Engineer: The target is an acylphosphatase from Gammaproteobacteria, and the binder is a nanobody. Which part of the target does the binder cover?

Analyst: It covers the end of a helix, the loop that follows, and the strand after that, plus one arginine on a neighbouring strand. Everything here, structures and outcomes alike, comes from a structure prediction model; no assay has measured any of it.

Engineer: These are the sequences at the outset, numbered sequentially along each chain rather than by an antibody scheme.

Target: MVRRREWRVCGRVQGVWFRGATRQQGRRLGVSGVARNRVDGSVQVIAEGSDEALQKLAQWLQVGPEHARVDSVVDIDPPSGETLDDGFYVA

Starting binder: EVQLQESGGGLVQAGGSLRLSCAASGSTSSITGMGWYRQAPGKQREVVAVIFNNGWTYYVDSVKGRFTISRDNAKNTVYLQMNSLKPEDTAVYYCNVITGGRELRREWGKGTLVTVSS

Analyst: The target's helix end offers Q59, W60, Q62 and V63, its loop G64 to A68, and its strand R69 to D75. The binder's CDR2 sits over the helix, with F52 on Q59, Q62 and V63. Its CDR3 runs beside the strand, where L104 pairs backbone to backbone with V73. Framework residues reach the target's R12, E66 and H67.

Engineer: The first round makes one edit in CDR3, R106H. What does the binder's R106 do, and how does histidine fare?

Analyst: Predicted binding is far stronger, and H106 joins the incumbent. The R106 side chain hydrogen-bonds to the backbone of the target's Q62 and V70, and its backbone pairs with D71. H106 keeps only the bond to Q62. Binder residues R45 and W108 also lose contacts, with R12 and R69, so the contacts don't explain the gain.

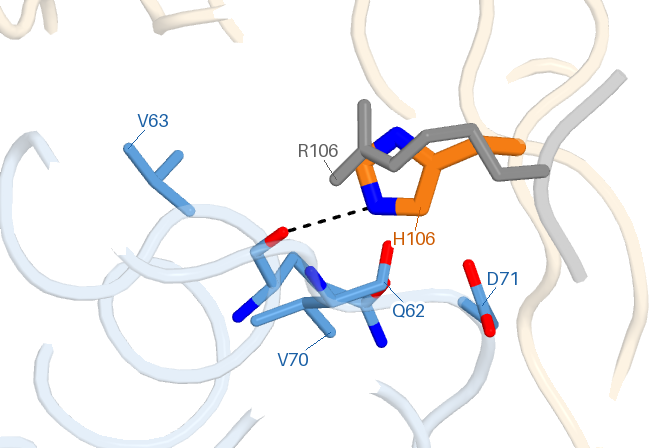
Close-up of R106H, with the old side chain in gray, the new one in orange, and the target's Q62, V63, V70 and D71 in blue. Here and below, any dashes link polar atoms that lie close in one sampled model; some don't hold up in repeat predictions, and the text doesn't count them.

Engineer: The next round combines F52Q and W56L in CDR2 with I98F in CDR3. All three binder residues lie against the helix.

Analyst: This one comes out far behind in the prediction, so the incumbent stays. Before the edits, F52 packs against the target's Q59 and V63, W56 against K56 and Q59, and I98 against Q62. Afterwards the model can't place any of the three with confidence. Giving up two aromatic side chains probably costs nonpolar contact, but the round can't assign blame to any one edit.

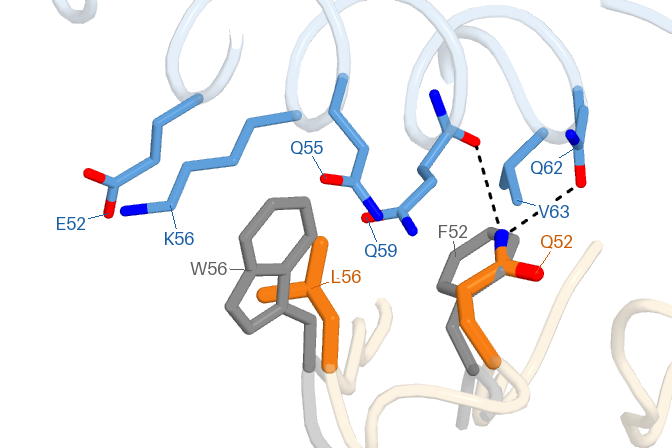
Close-up of F52Q and W56L beside the target's E52, Q55, K56, Q59, Q62 and V63.

Engineer: Now two CDR3 edits, R102S and L104Y. R102 faces the acidic end of the strand, and L104 sits between Q62 and V73.

Analyst: Predicted binding is weaker, and the incumbent is unchanged. R102 has a salt bridge with the target's D77 and a side-chain hydrogen bond to the backbone of D75. S102 keeps only its backbone pairing with D75. Y104 holds its pairing with V73 and packs on both Q62 and V73. Losing a positive charge near two aspartates is a plausible cost, though the edits arrive together.

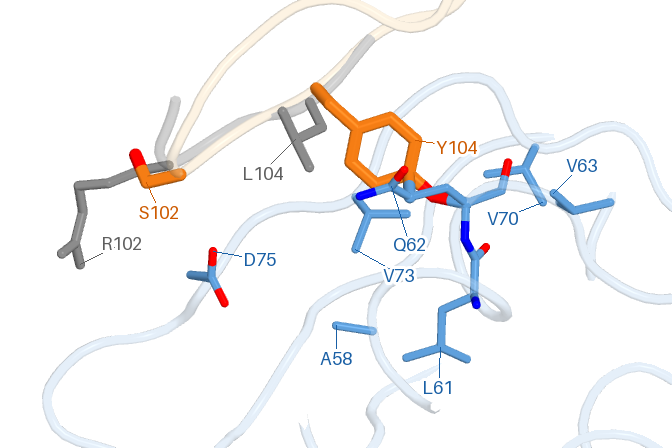
Close-up of R102S and L104Y, with the target's A58, L61, Q62, V63, V70, V73 and D75.

Engineer: This round pairs E103Y with H106R, which puts the original arginine back at 106.

Analyst: Affinity is expected to be much reduced, and neither edit is kept. E103 hydrogen-bonds to the target's S72 and packs on S72 and V74; Y103 touches only V74. R106 makes the same bond to the backbone of Q62 as histidine does. Elsewhere in CDR3, the backbone pairings of R102 with D75 and L104 with V73 disappear. The bulk of tyrosine may disturb the loop, but the return to arginine could contribute too.

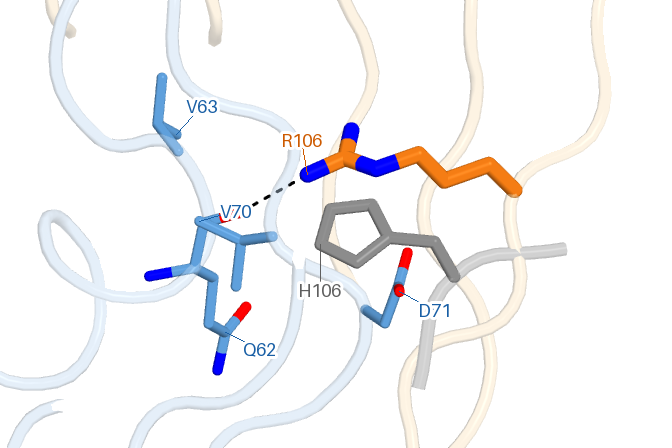
Close-up of H106R near the target's Q62, V63, V70 and D71.

Engineer: Next come G101R and L104T, both in CDR3. G101 has no steady contact with the target.

Analyst: The pair comes out ahead in the prediction and becomes part of the incumbent. R101 still has no steady contact. T104 keeps the packing on the target's Q62 and the pairing with V73, then adds side-chain hydrogen bonds to Q62 and to the backbone of V73. A small hydroxyl side chain seems to suit this polar spot better than leucine, although R101 can't be ruled out as a contributor.

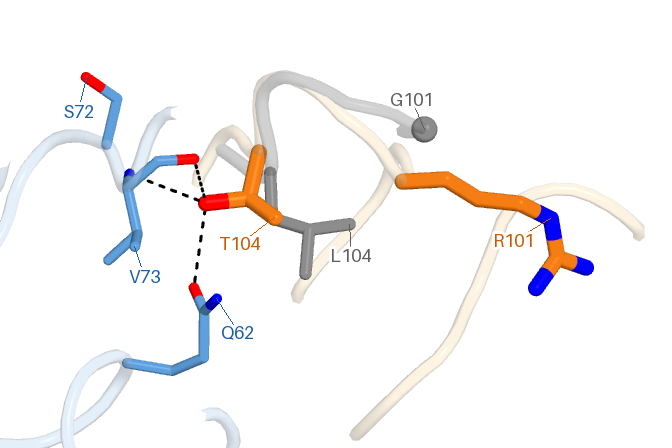
Close-up of G101R and L104T with the target's Q62, S72 and V73.

Engineer: Y58R and T104S go in together. Y58, in CDR2, packs on the target's W60 and V63.

Analyst: Predicted binding is about the same, so the incumbent keeps Y58 and T104. R58 gives up V63 but stays on W60 and hydrogen-bonds to the backbone of G64. S104 retains every hydrogen bond of T104 and loses only the packing on Q62. That fits the idea that the hydroxyl matters at 104.

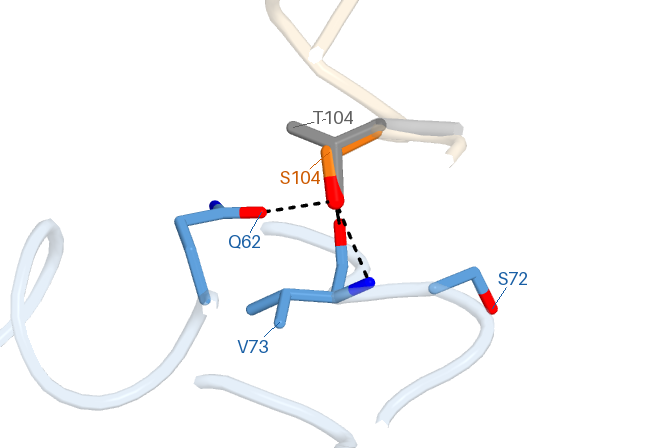
Close-up of T104S with the target's Q62, S72 and V73.

Engineer: This round has N54F in CDR2 and R105N in CDR3. N54 hydrogen-bonds to the target's Q59, while R105 only grazes D71.

Analyst: Predicted binding is far weaker, and the incumbent stands. F54 loses the bond to Q59 and packs on Q55 instead. N105 makes only marginal contact with D71 and S72, much as arginine does with D71. Swapping a polar partner of Q59 for a bulky aromatic looks like the likelier harm, but the round doesn't isolate it.

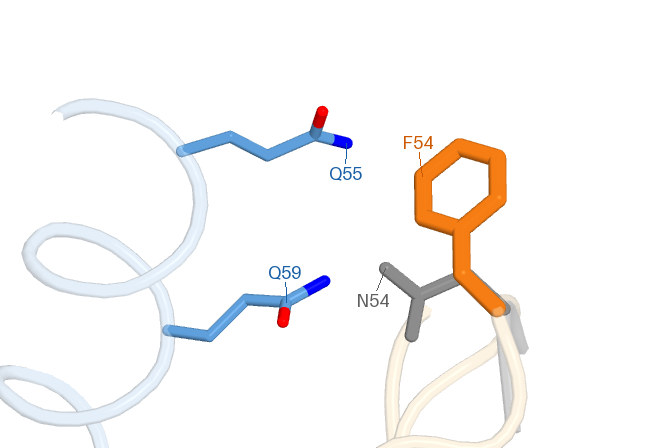
Close-up of N54F with the target's Q55 and Q59.

Engineer: Three edits now: Y58D in CDR2, with I98V and R102S in CDR3.

Analyst: The triple is expected to reduce affinity greatly, and none of it is adopted. D58 loses V63 and hardly meets W60. V98 still packs on Q62, and S102 keeps the backbone pairing with D75 that R102 has. Aspartate is a poor match for nonpolar V63 and, unlike R58, finds no hydrogen bond in exchange. Losing the positive charge at 102 may add to the cost.

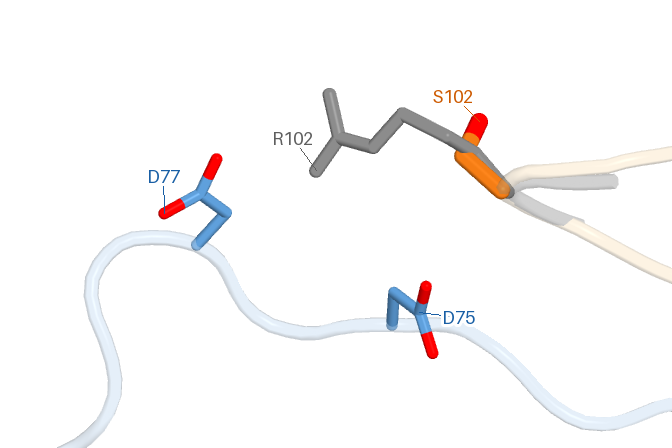
Close-up of R102S with the target's D75 and D77.

Engineer: T32S in CDR1 and E103D in CDR3 are next. T32 has no steady contact, and E103 packs on V74.

Analyst: Predicted binding is improved, and both edits enter the incumbent. S32 remains without steady contact. D103 keeps V74 and gains a side-chain hydrogen bond to the backbone of D75. The framework shifts a little as well: Y37 now packs on the target's R69, and E46 hydrogen-bonds to H67. R102 loses its backbone pairing with D75. The shorter acid may fit better here, though S32 changes alongside it.

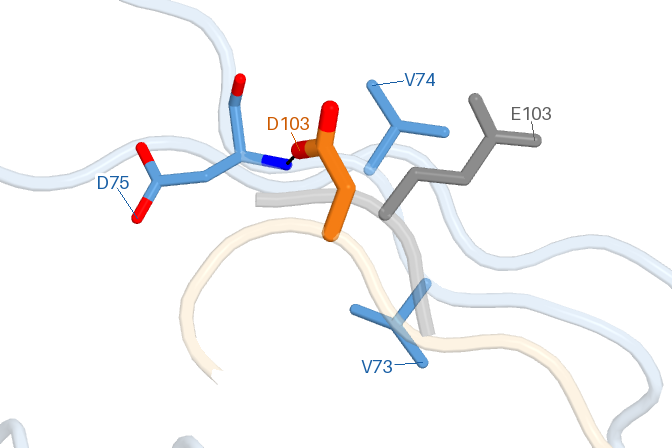
Close-up of E103D with the target's V73, V74 and D75.

Engineer: The next round has F52I and N54T in CDR2 and T99I in CDR3. F52 again packs on Q59, Q62 and V63.

Analyst: This trio comes out ahead, and all three edits carry forward. I52 contacts only Q59, T54 keeps the hydrogen bond to Q59, and I99 has no steady contact, as before. The binder's W56 now also packs on the target's W60 and V63, and H106 adds a bond to Q62. A smaller residue at 52 may leave W56 more room, but credit can't be divided among the three.

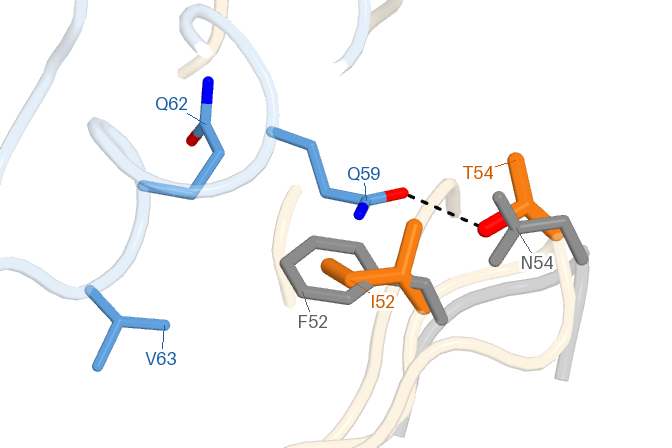
Close-up of F52I and N54T with the target's Q59, Q62 and V63.

Engineer: R102H and D103F change neighbours in CDR3. In the incumbent, R102 forms a salt bridge with D75.

Analyst: Predicted binding is much reduced, so R102 and D103 stay. H102 still packs on D75, hydrogen-bonds to it and pairs with its backbone. F103 keeps V74 but loses the hydrogen bond to the backbone of D75. Since H102 remains well engaged, the greasy replacement for D103 is the likelier problem, though not a proven one.

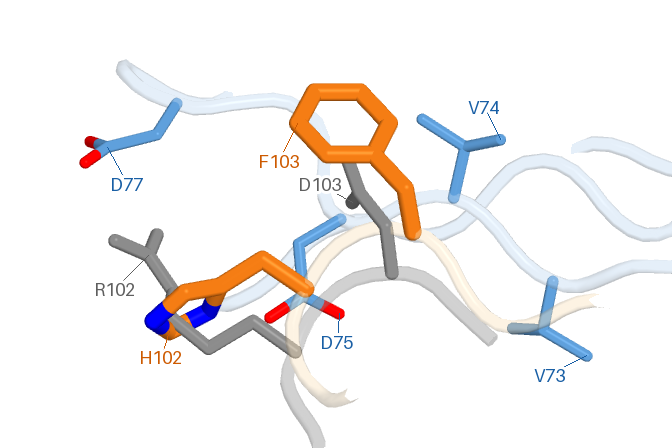
Close-up of R102H and D103F with the target's V73, V74, D75 and D77.

Engineer: R105K comes with H106E. H106 now bonds to Q62, to the backbone of V70, and pairs with D71.

Analyst: The pair falls far behind in the prediction, and the incumbent holds. The binder settles in a different pose: E106 forms a salt bridge with the target's K56 and loses all of histidine's contacts, while K105 has no steady contact. A negative side chain beside D71 would be unfavourable, which may help explain the move.

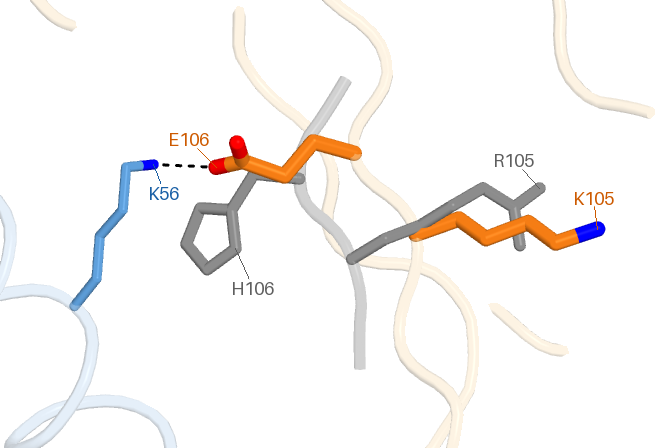
Close-up of R105K and H106E, with the old binder laid onto the new pose and the target's K56 shown.

Engineer: What about Y58L with T104Q?

Analyst: Much weaker binding is predicted, and neither edit is kept. The pose changes here too. L58 lands on the target's R8 instead of V63. Q104 loses Q62 and the backbone pairing with V73, bonding instead to the backbone of V73 and D75. Glutamine is polar but larger than threonine, so size may matter at 104; the leucine could also be at fault.

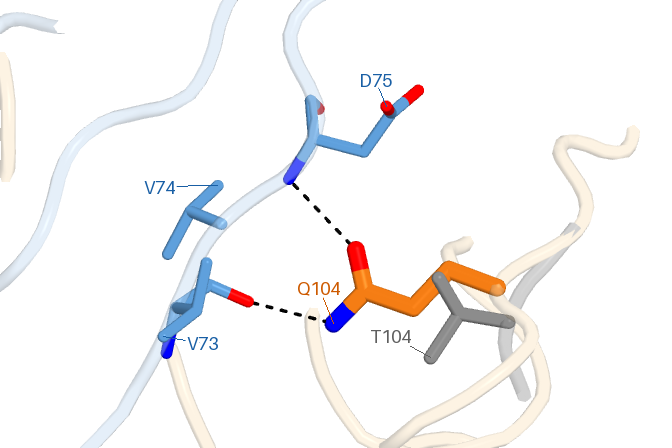
Close-up of T104Q, with the old binder laid onto the new pose and the target's V73, V74 and D75 shown.

Engineer: Y58I and D103I put isoleucine at two positions, one in CDR2 and one in CDR3.

Analyst: Affinity is expected to drop sharply, and the incumbent remains. I58 packs on both W60 and V63, so contact at 58 isn't lost. I103 stays on V74 but can't replace the hydrogen bond to the backbone of D75. Binder residues E46 and T54 also lose their bonds to H67 and Q59. The missing polar group at 103 is a reasonable suspect.

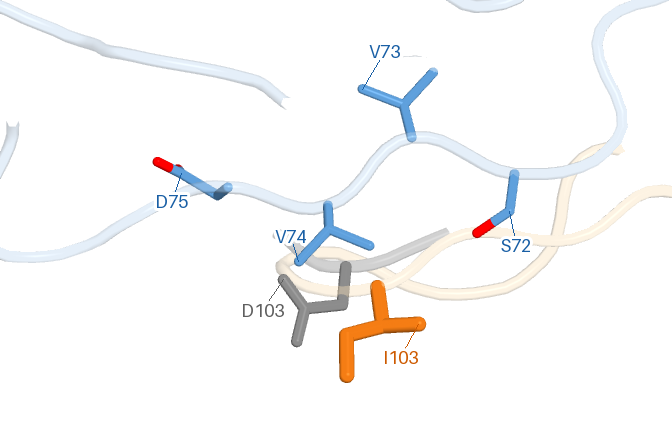
Close-up of D103I with the target's S72, V73, V74 and D75.

Engineer: Y58H is on its own this time.

Analyst: Predicted binding is essentially unchanged, so Y58 stays in the incumbent. H58 packs on V63 just as tyrosine does. Another aromatic ring appears to serve equally well.

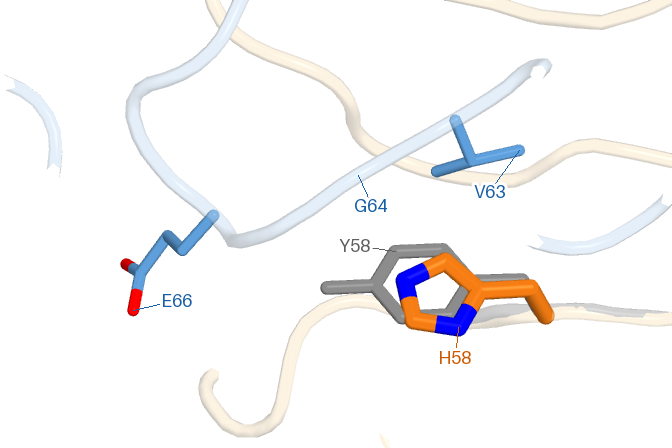
Close-up of Y58H with the target's V63, G64 and E66.

Engineer: And R102N, also alone?

Analyst: Predicted binding is far weaker, and R102 is retained. Arginine packs on D75 and forms a salt bridge with it; N102 loses both and only skims Q62 and V63. With a single edit, the cost belongs to this position, and the lost positive charge is the simplest explanation.

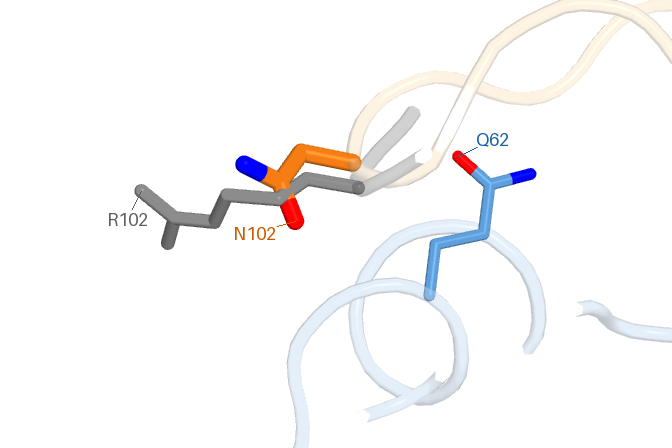
Close-up of R102N, with the old binder laid onto the new pose and the target's Q62 shown.

Engineer: Which design is the overall best, then?

Analyst: The incumbent from the round with F52I, N54T and T99I. It carries those edits plus T32S, G101R, E103D, L104T and R106H, and its predicted binding is far stronger than the starting design's.

Final binder: EVQLQESGGGLVQAGGSLRLSCAASGSTSSISGMGWYRQAPGKQREVVAVIINTGWTYYVDSVKGRFTISRDNAKNTVYLQMNSLKPEDTAVYYCNVIIGRRDTRHEWGKGTLVTVSS

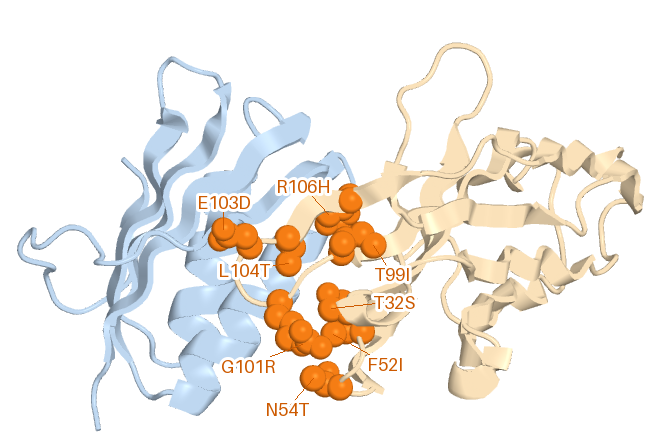
The whole final complex, with the target in pale blue, the binder in pale orange, and the side chains that differ from the start as orange spheres.

Engineer: What does this target want from a binder?

Analyst: The predictions favor a CDR3 that matches the polar edge of the strand. At 102 they favor arginine facing D75: asparagine alone is costly, and serine and histidine appear only in losing combinations. At 103 a short acid does best, reaching the backbone of D75 while resting on V74; tyrosine, phenylalanine and isoleucine all sit in rounds that fall far behind. At 104 a small hydroxyl residue, threonine or serine, suits Q62 and V73, while tyrosine and glutamine come with losses. At 106 histidine clearly beats arginine when tested alone, for reasons the contacts don't show, and glutamate beside D71 looks risky.

Over the helix, 54 does well with a small polar residue that bonds to Q59, and a bulky aromatic there is suspect. W56 is worth keeping for its packing on Q59, W60 and V63, though its only replacement comes in a group. Position 58 is forgiving: tyrosine and histidine are predicted to be equivalent, and arginine is tolerated alongside T104S. Aspartate, leucine and isoleucine at 58 appear only in losing combinations, so their own effects remain open.